The target is an HTH arsR-type domain-containing protein from Deinococcus.

Target sequence: MDFDLAAEVFKALGDPHRLKALHFLATATPDCCQGPDGVCACDLITHLELAQPTVSHHMRVLTQAHLVTATKRGRWTHYTLSTSGLQHVQQLLGAWQTQGTSLPSCSTQPPAVPQPRSPAQGALP

Starting minibinder sequence: SGLSEEEAERVIKRMRPILEKILKEPEKAREYAKENREIAERIVKAMFRAFGEEPTEEMIEMFVEDGDEWEMIAEMLLELIEKGELLEYVAQQ

Structure prediction before any mutation:
């Protein structure tokens, strides 16, 4: 486990506006706010009720942590969730859930939580 | 405490050529911002204030060091300069 990379990911998640942004990206539909390149920054500005440059800052933090993918289209950036980035977070938490126990019930390092085998090549951000 | 009107006008005069360079060569925008860091930070502050917000130091640094929106910033601020509307956002310094 790369603890420096993991810490950057959890720092990126450690803000209520960024969590709200991720949730909005996860729940957007074509009827509301999801375009062909994802969700427009303009819709995020409206939804988060933040100034445009503040949204840009938050989305940059998420993009640098590989949780979000940004695509520029003219004057506006569009965002999608990073499936591989989110799967990486699940894997980090899963490792502690099955292998982080330090007391006598700690079994010798076999993972108890199934890991996806078929998309293992896409498990990294 | 803020700048006097005269001081803010001098800052705007220093901003203008940097913003114009950014529009001419957007791919070098981060280089121009880093070479002119004091003015670049004031440009970022003025941009946030035009949106009604005061930026944190972390926000300012991210835009100067790693920002990829300099072309949009330059377009917006040059338009405000042409309209005579940037002064109040610079004078809040």
């Amino acid at each position: 486990m790369d603890f420096d990379l993991a810490a950057e990911v959890f720092k990126a998640l450690g803000d209520p506006h960024r969590l709200k942004a991720l949730h909005f990206l996860a729940t957007a539909t074509p009827d509301c706010c999801q375009g062909p390149d994802g969700v427009c920054a303009c819709d995020l500005i409206t939804h988060l009720e933040l100034a445009q440059p503040t949204v840009s800052h938050h989305m940059r933090v998420l993009t640098q942590a590989h949780l979000v993918t940004a695509t520029k289209r003219g004057r506006w950036t569009h965002y999608t969730l990073s499936t591989s980035g989110l799967q990486h977070v699940q894997q980090l938490l899963g490792a502690w859930q099955t292998q982080g126990t330090s007391l006598p019930s700690c079994s010798t390092q076999p993972p108890a939580v199934p890991q996806p085998r078929s998309p293992a090549q896409g498990a990294l951000p | 405490s803020g700048l006097s009107e005269e001081e803010a006008e001098r800052v705007i005069k220093r901003m203008r050529p940097i913003l114009e360079k950014i529009l001419k060569e957007p791919e070098k925008a981060r280089e121009y911002a880093k070479e002119n860091r004091e003015i670049a930070e004031r440009i970022v502050k003025a941009m946030f204030r035009a949106f009604g917000e005061e930026p944190t130091e972390e926000m300012i640094e991210m835009f100067v060091e790693d920002g990829d929106e300099w072309e949009m910033i330059a377009e917006m601020l040059l338009e405000l300069i042409e309209k005579g509307e940037l002064l109040e956002y610079v004078a809040q310094q």

All structures and binding effects described here are predicted by computation rather than measured in the laboratory.

## Round 1: F51E

Phe51, in helix 3 of the binder, rests against the target's Ala51, Gln52 and Pro53. In the prediction, the F51E variant looks like a worse binder than the parent sequence, here the starting design. No reliable bound structure emerges, perhaps because a charged carboxylate is costly to bury where a ring meets alanine and proline. Phe51 stays.

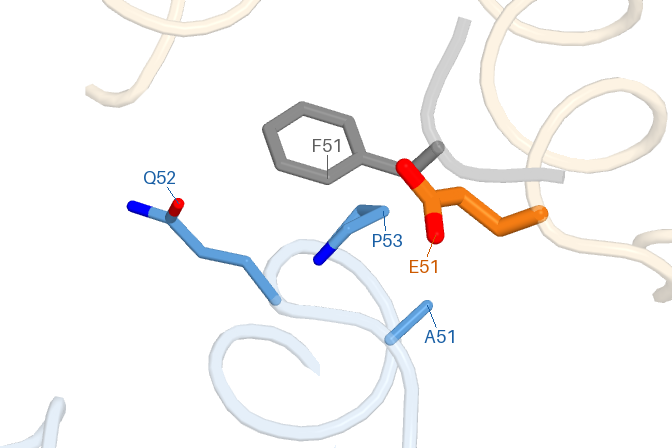
F51E beside target Ala51, Gln52 and Pro53, with the old side chain in gray, the new one in orange and target residues in blue. These views use one predicted model apiece and draw its polar contacts as dashes; the discussion ignores those that don't recur across predictions.

## Round 2: M62G and E69D

Binder Met62, in helix 4, lies against target His57, Arg60 and Val61, while the binder's loop residue Glu69 hydrogen-bonds to target Ser56. With M62G and E69D, predicted binding comes out stronger than for the parent sequence.

Gly62 only grazes Arg60, and Asp69 keeps the bond to Ser56. Binder Phe63 gains contact with Ser56, although binder Asp68 loses its salt bridge to Arg60. Smaller side chains may let the binder settle better against the target helix, but neither replacement can be credited alone. Both are carried forward.

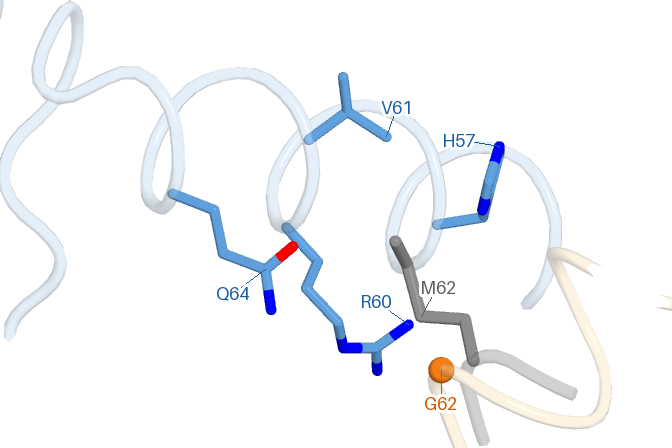
M62G with target His57, Arg60, Val61 and Gln64.

## Round 3: E53R and E75K

These replacements reverse two binder charges: Glu53, in a loop, hydrogen-bonds to target Thr54, and Glu75, in helix 5, forms a salt bridge with target Arg75. The variant is predicted to associate far less readily than the parent sequence. It cannot be placed on the target with confidence. Arginine cannot accept a hydrogen bond as glutamate does, and lysine may repel Arg75, so either could contribute. Neither is kept.

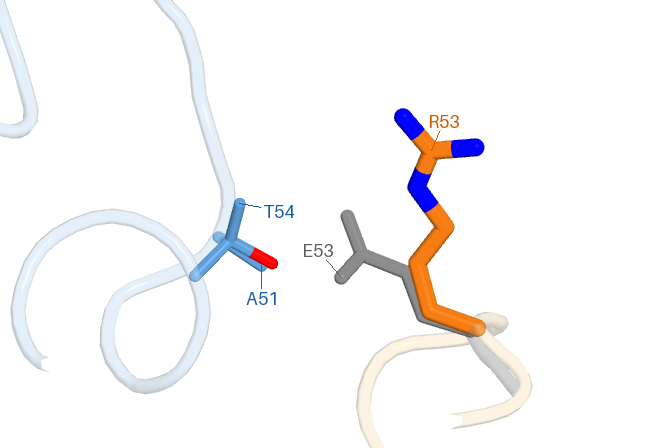
E53R overlaid on the parent's pose, near target Ala51 and Thr54.

## Round 4: F51D and E75D

Aspartate replaces both binder Phe51, which covers target Ala51, Gln52 and Pro53, and binder Glu75, the partner of target Arg75. In comparison to the parent sequence, this binder shows a large loss of predicted affinity. Its bound position is uncertain. Round 1 suggests that an acid suits binder position 51 poorly, though shortening Glu75 may also matter. The parent sequence stands.

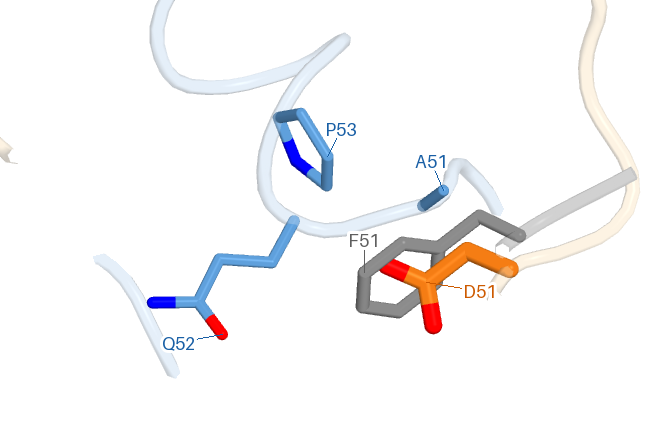
F51D with target Ala51, Gln52 and Pro53.

## Round 5: M47I and E75L

Binder Met47, in helix 3, touches target Pro53, and binder Glu75 pairs with target Arg75. Following M47I and E75L, computed binding is essentially unaltered.

Ile47 still meets Pro53, while Leu75 and binder Glu71 both lie against Arg75. The salt bridge appears dispensable in this combination, possibly because the new packing compensates. The replacements are not adopted.

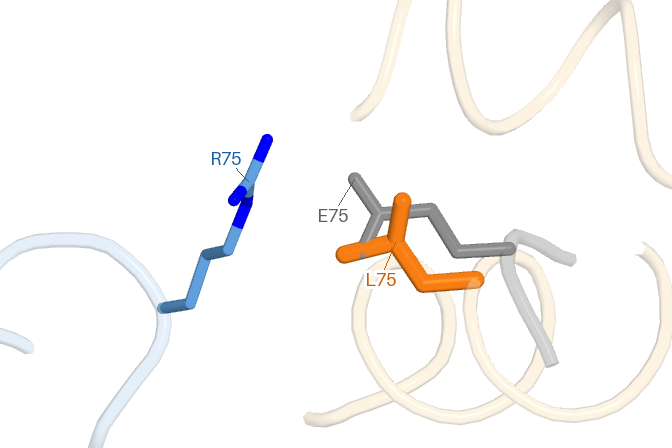
E75L beside target Arg75.

## Round 6: M59E

Met59, in binder helix 4, leans on target His57. For this binder, M59E is predicted to hinder binding severely. Glu59 still touches His57, so the contacts alone do not explain the loss. A plausible cause is the cost of stripping water from a charge at a site suited to a nonpolar side chain. Met59 is retained.

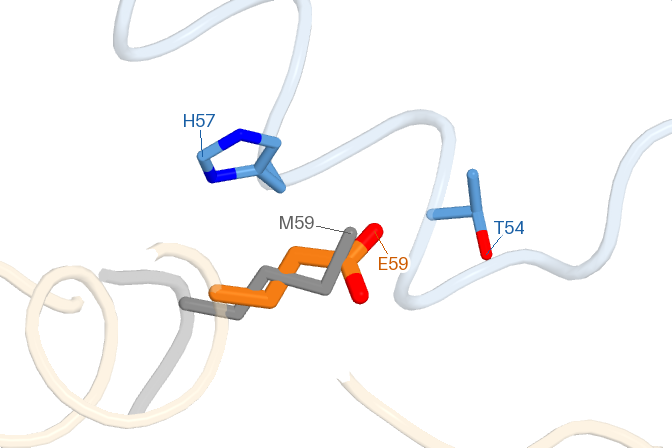
M59E with target Thr54 and His57.

## Round 7: E53A and F63L

Binder Glu53 hydrogen-bonds to target Thr54, and Phe63, in binder helix 4, sits against target Pro53 and Ser56. As modelled, the variant with E53A and F63L looks like a far worse binder than the parent sequence.

Ala53 merely brushes target Ala51, Leu63 contacts target Arg60 instead of its former partners, and binder Phe51 loses contact with Ala51. The missing hydrogen bond and the missing ring may each loosen the hold around Pro53. Both replacements are discarded.

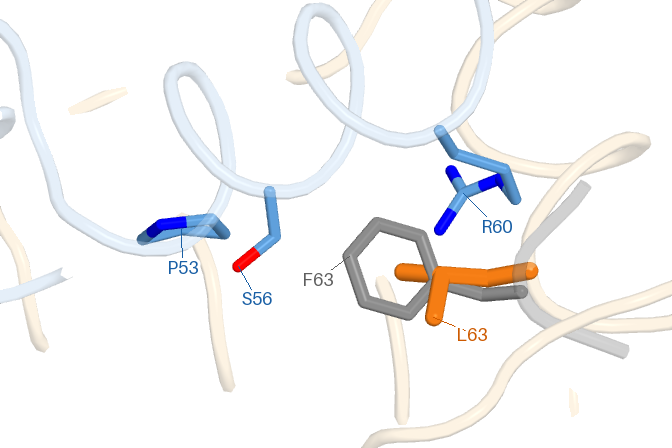
F63L with target Pro53, Ser56 and Arg60.

## Round 8: F63H and A91L

Binder Phe63 contacts target Pro53 and Ser56, whereas Ala91, in binder helix 6, has no lasting target contact. With F63H and A91L, computed binding comes out stronger than for the parent sequence.

His63 fits against target Pro53, His57 and Arg60 and hydrogen-bonds to Arg60. New hydrogen bonds also join binder Asp68 to target Ser56 and binder Asp69 to target Gln52. Histidine keeps a flat ring while adding polar nitrogens, and Leu91 makes no steady contact, so F63H is the likelier cause, though it is not tested alone. Both enter the parent sequence.

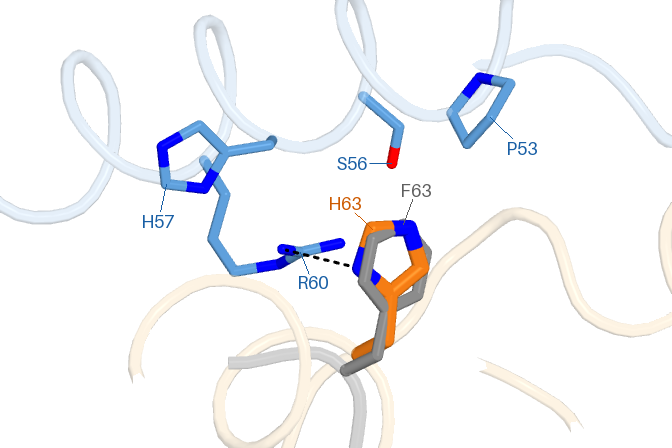
F63H with target Pro53, Ser56, His57 and Arg60.

## Round 9: E71D

Glu71, in binder helix 5, makes only glancing contact with target Arg75. The E71D variant is expected to associate more readily than the parent sequence. Asp71 forms a salt bridge with Lys72 on a target strand. Since the charge is unchanged, the gain probably comes from where the shorter side chain places it. E71D is carried forward.

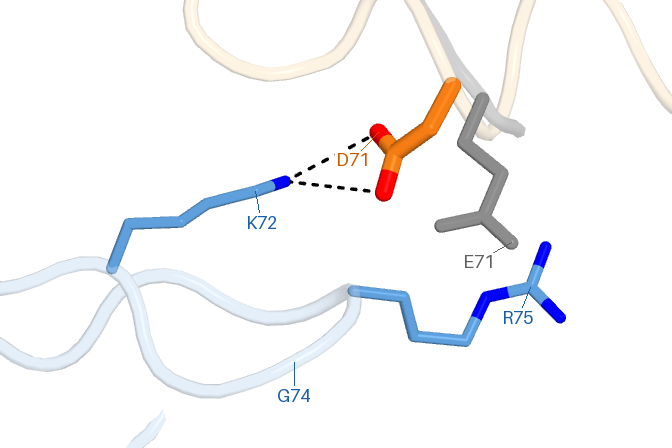
E71D with target Lys72, Gly74 and Arg75.

## Round 10: G62E and M72E

Binder Gly62 now makes a backbone hydrogen bond to target Arg60, and Met72, in binder helix 5, nestles against target Gln52, Arg75 and Trp76. In comparison to the parent sequence, the binder carrying G62E and M72E shows a large loss of computed affinity.

No dependable complex is obtained. Glutamate may crowd position 62, substitute poorly for methionine against the tryptophan, or both. Neither replacement is kept.

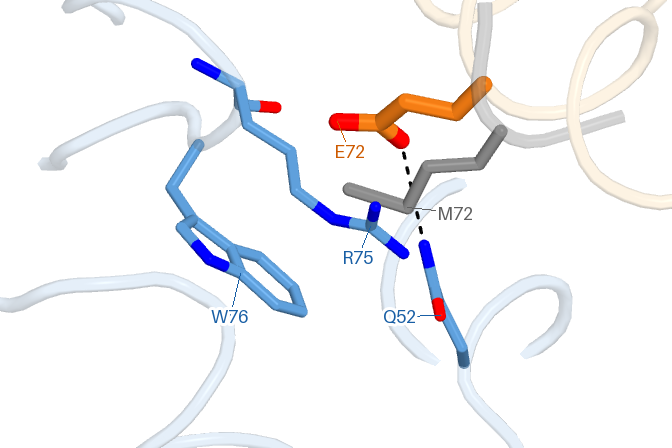
M72E with target Gln52, Arg75 and Trp76.

## Round 11: D68S

The binder's loop residue Asp68 hydrogen-bonds to target Ser56 and Thr77 and has a backbone hydrogen bond to target Lys72. Following D68S, predicted binding is reduced.

Ser68 keeps only the backbone bond. Among other shifts, binder Asp69 switches from target Gln52 to Ser56, and binder His63 leaves target His57. Serine seems unable to link the target's helix and strand as the branched carboxylate does. Asp68 stays.

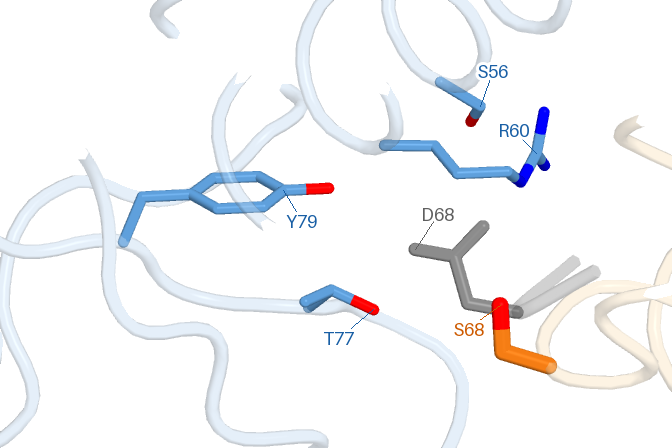
D68S with target Ser56, Arg60, Thr77 and Tyr79.

## Round 12: G67L and D68K

In the same binder loop, Gly67 lightly touches target Arg60, and Asp68 bridges target Ser56 and Thr77. For this binder, G67L and D68K together greatly hinder modelled binding.

Leu67 grazes Ser56. Lys68 rests on target Ala70 and retains the backbone bond to target Lys72, but the side-chain hydrogen bonds disappear. Binder His63 also loses its packing with Arg60, and binder Met72 with target Gln52. Removing the aspartate probably hurts as before, and a positive charge near Arg60 or a less flexible loop may add to the cost. The parent sequence is unchanged.

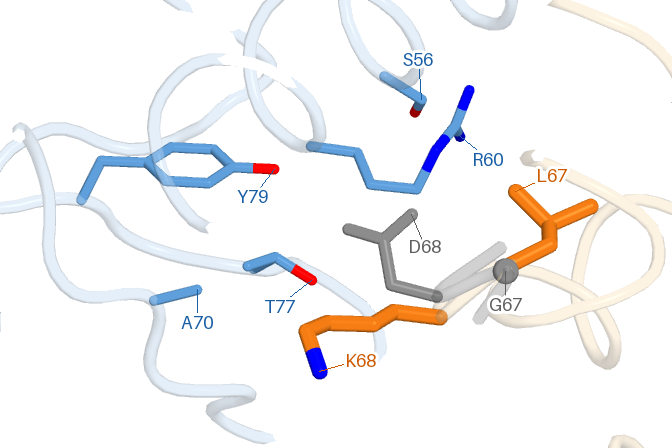
G67L and D68K with target Ser56, Arg60, Ala70, Thr77 and Tyr79.

## Round 13: I18L

Ile18, in binder helix 1, makes no persistent contact with the target. The I18L variant looks, by prediction, like neither a better nor a worse binder than the parent sequence. Leu18 is likewise off the interface, where exchanging similar nonpolar residues should matter little. Ile18 remains.

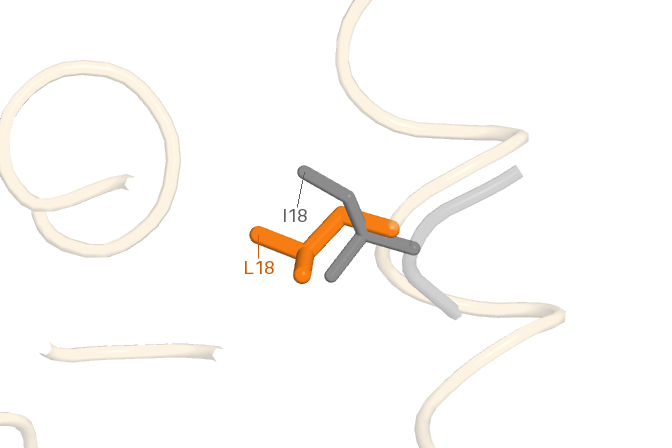
I18L, with no target residue near enough to be drawn.

## Round 14: G62M and D71E

These replacements restore two starting residues in place of binder Gly62, with its backbone bond to target Arg60, and binder Asp71, which pairs with target Lys72. With G62M and D71E, predicted binding comes out far weaker than for the parent sequence.

Met62 contacts target Arg60, Val61 and Gln64, while Glu71 loses the salt bridge and only skims target Arg75. Arg60 gains a salt bridge to binder Asp68, but parts from binder His63 and lies near the like charge of binder Arg30. Round 9 implicates D71E, and the methionine may add harm by displacing Arg60. Both are rejected.

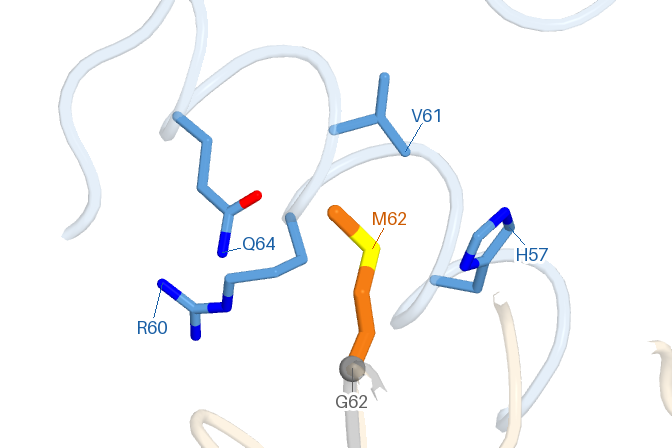
G62M with target His57, Arg60, Val61 and Gln64.

## Round 15: D69G

Binder Asp69 reaches from its loop to hydrogen-bond with target Gln52. The D69G variant is predicted to associate far less readily than the parent sequence. There is no trustworthy bound structure to inspect, but glycine removes the bonding side chain and may also loosen the loop that positions binder Asp68. Asp69 is retained.

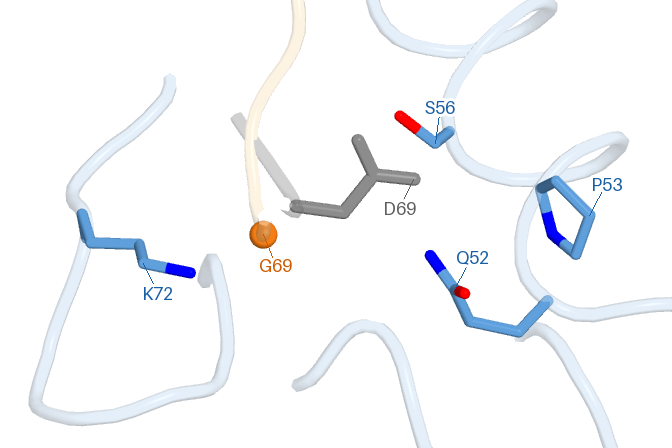
D69G overlaid on the parent's pose, with target Gln52, Pro53, Ser56 and Lys72.

## Round 16: F51H

Binder Phe51 now rests on target Ala51 and Pro53. In comparison to the parent sequence, the binder carrying F51H shows a gain in predicted affinity. His51 touches the same residues, so the contacts leave the gain unexplained. Given the results with glutamate and aspartate, the site may favor a flat ring and welcome some polarity, but not a negative charge. F51H is adopted.

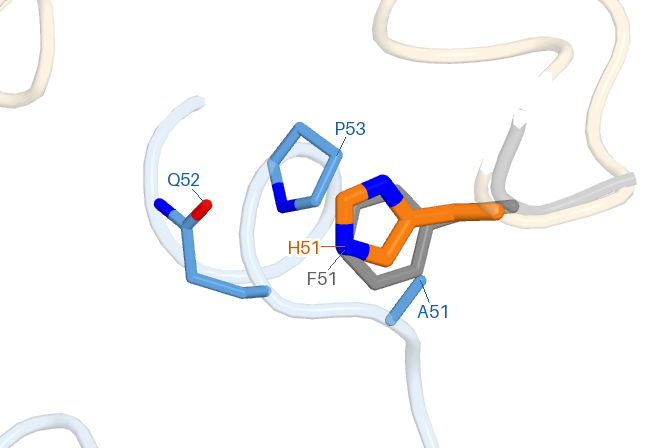
F51H with target Ala51, Gln52 and Pro53.

## Round 17: G62Y

Binder Gly62 engages target Arg60 through a backbone hydrogen bond. Following G62Y, computed binding is sharply reduced.

Tyr62 lies against target His57, Val61 and Gln64, and binder Asp66 gains a salt bridge to Arg60. However, the backbone bond is gone, and binder His63 no longer packs against His57 or Arg60. As with methionine, bulk here seems to make contacts at the expense of more valuable ones next door. Gly62 stays.

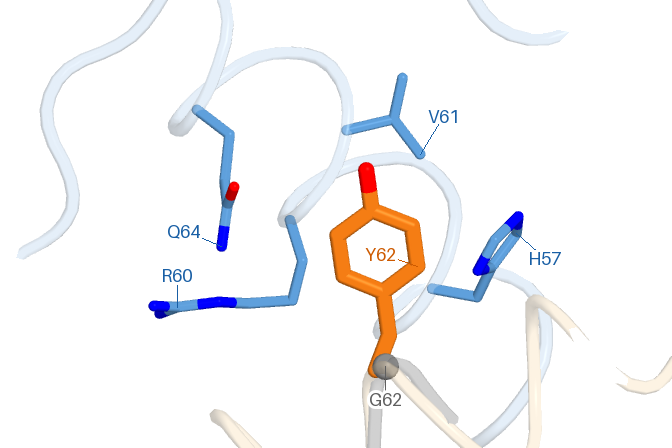
G62Y with target His57, Arg60, Val61 and Gln64.

## Round 18: E53G and D71E

Binder Glu53 hydrogen-bonds to target Thr54, and binder Asp71 pairs with target Lys72. For this binder, E53G with D71E is predicted to hinder binding greatly. Gly53 has no stable target contact, and Glu71 scarcely reaches target Arg75. Both lost polar links may contribute, although only the exchange at position 71 has been examined alone. Neither replacement is kept.

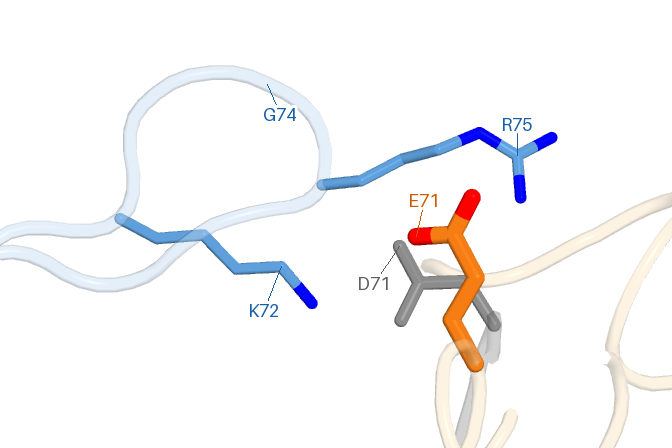
D71E with target Lys72, Gly74 and Arg75.

## What the target asks of a binder

The best design overall carries F51H, M62G, F63H, E69D, E71D and A91L. It is predicted to bind far better than the starting design, and its interface is modelled with confidence.

Final sequence: SGLSEEEAERVIKRMRPILEKILKEPEKAREYAKENREIAERIVKAMFRAHGEEPTEEMIEGHVEDGDDWDMIAEMLLELIEKGELLEYVLQQ

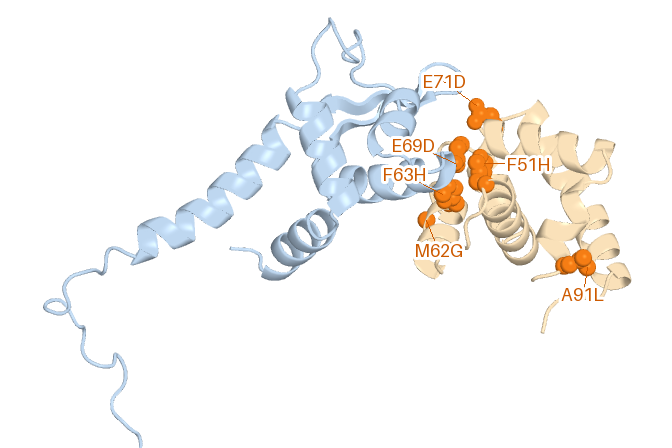
The final complex, with the target in pale blue, the binder in pale orange and side chains that differ from the start as orange spheres.

The predictions favor a binder that surrounds target Pro53 with nonpolar side chains and flat rings, here Met47, Phe48, His51 and His63. Further along the target helix, they favor a nonpolar residue, binder Met59, against target His57. Glycine at binder position 62 appears to leave room for its neighbor His63 to meet target His57 and Arg60.

The preferred polar contacts come largely from short acids: binder Asp68 bonds to target Ser56 and Thr77, binder Asp69 to target Gln52, and binder Asp71 to target Lys72. Binder Glu53, at target Thr54, and binder Met72, against target Trp76, also seem worth preserving, although that evidence comes only from paired replacements.

The predictions disfavor acids at binder positions 51 and 59, bulk at 62, loss of the carboxylate at 68 or 69, and the longer glutamate at 71.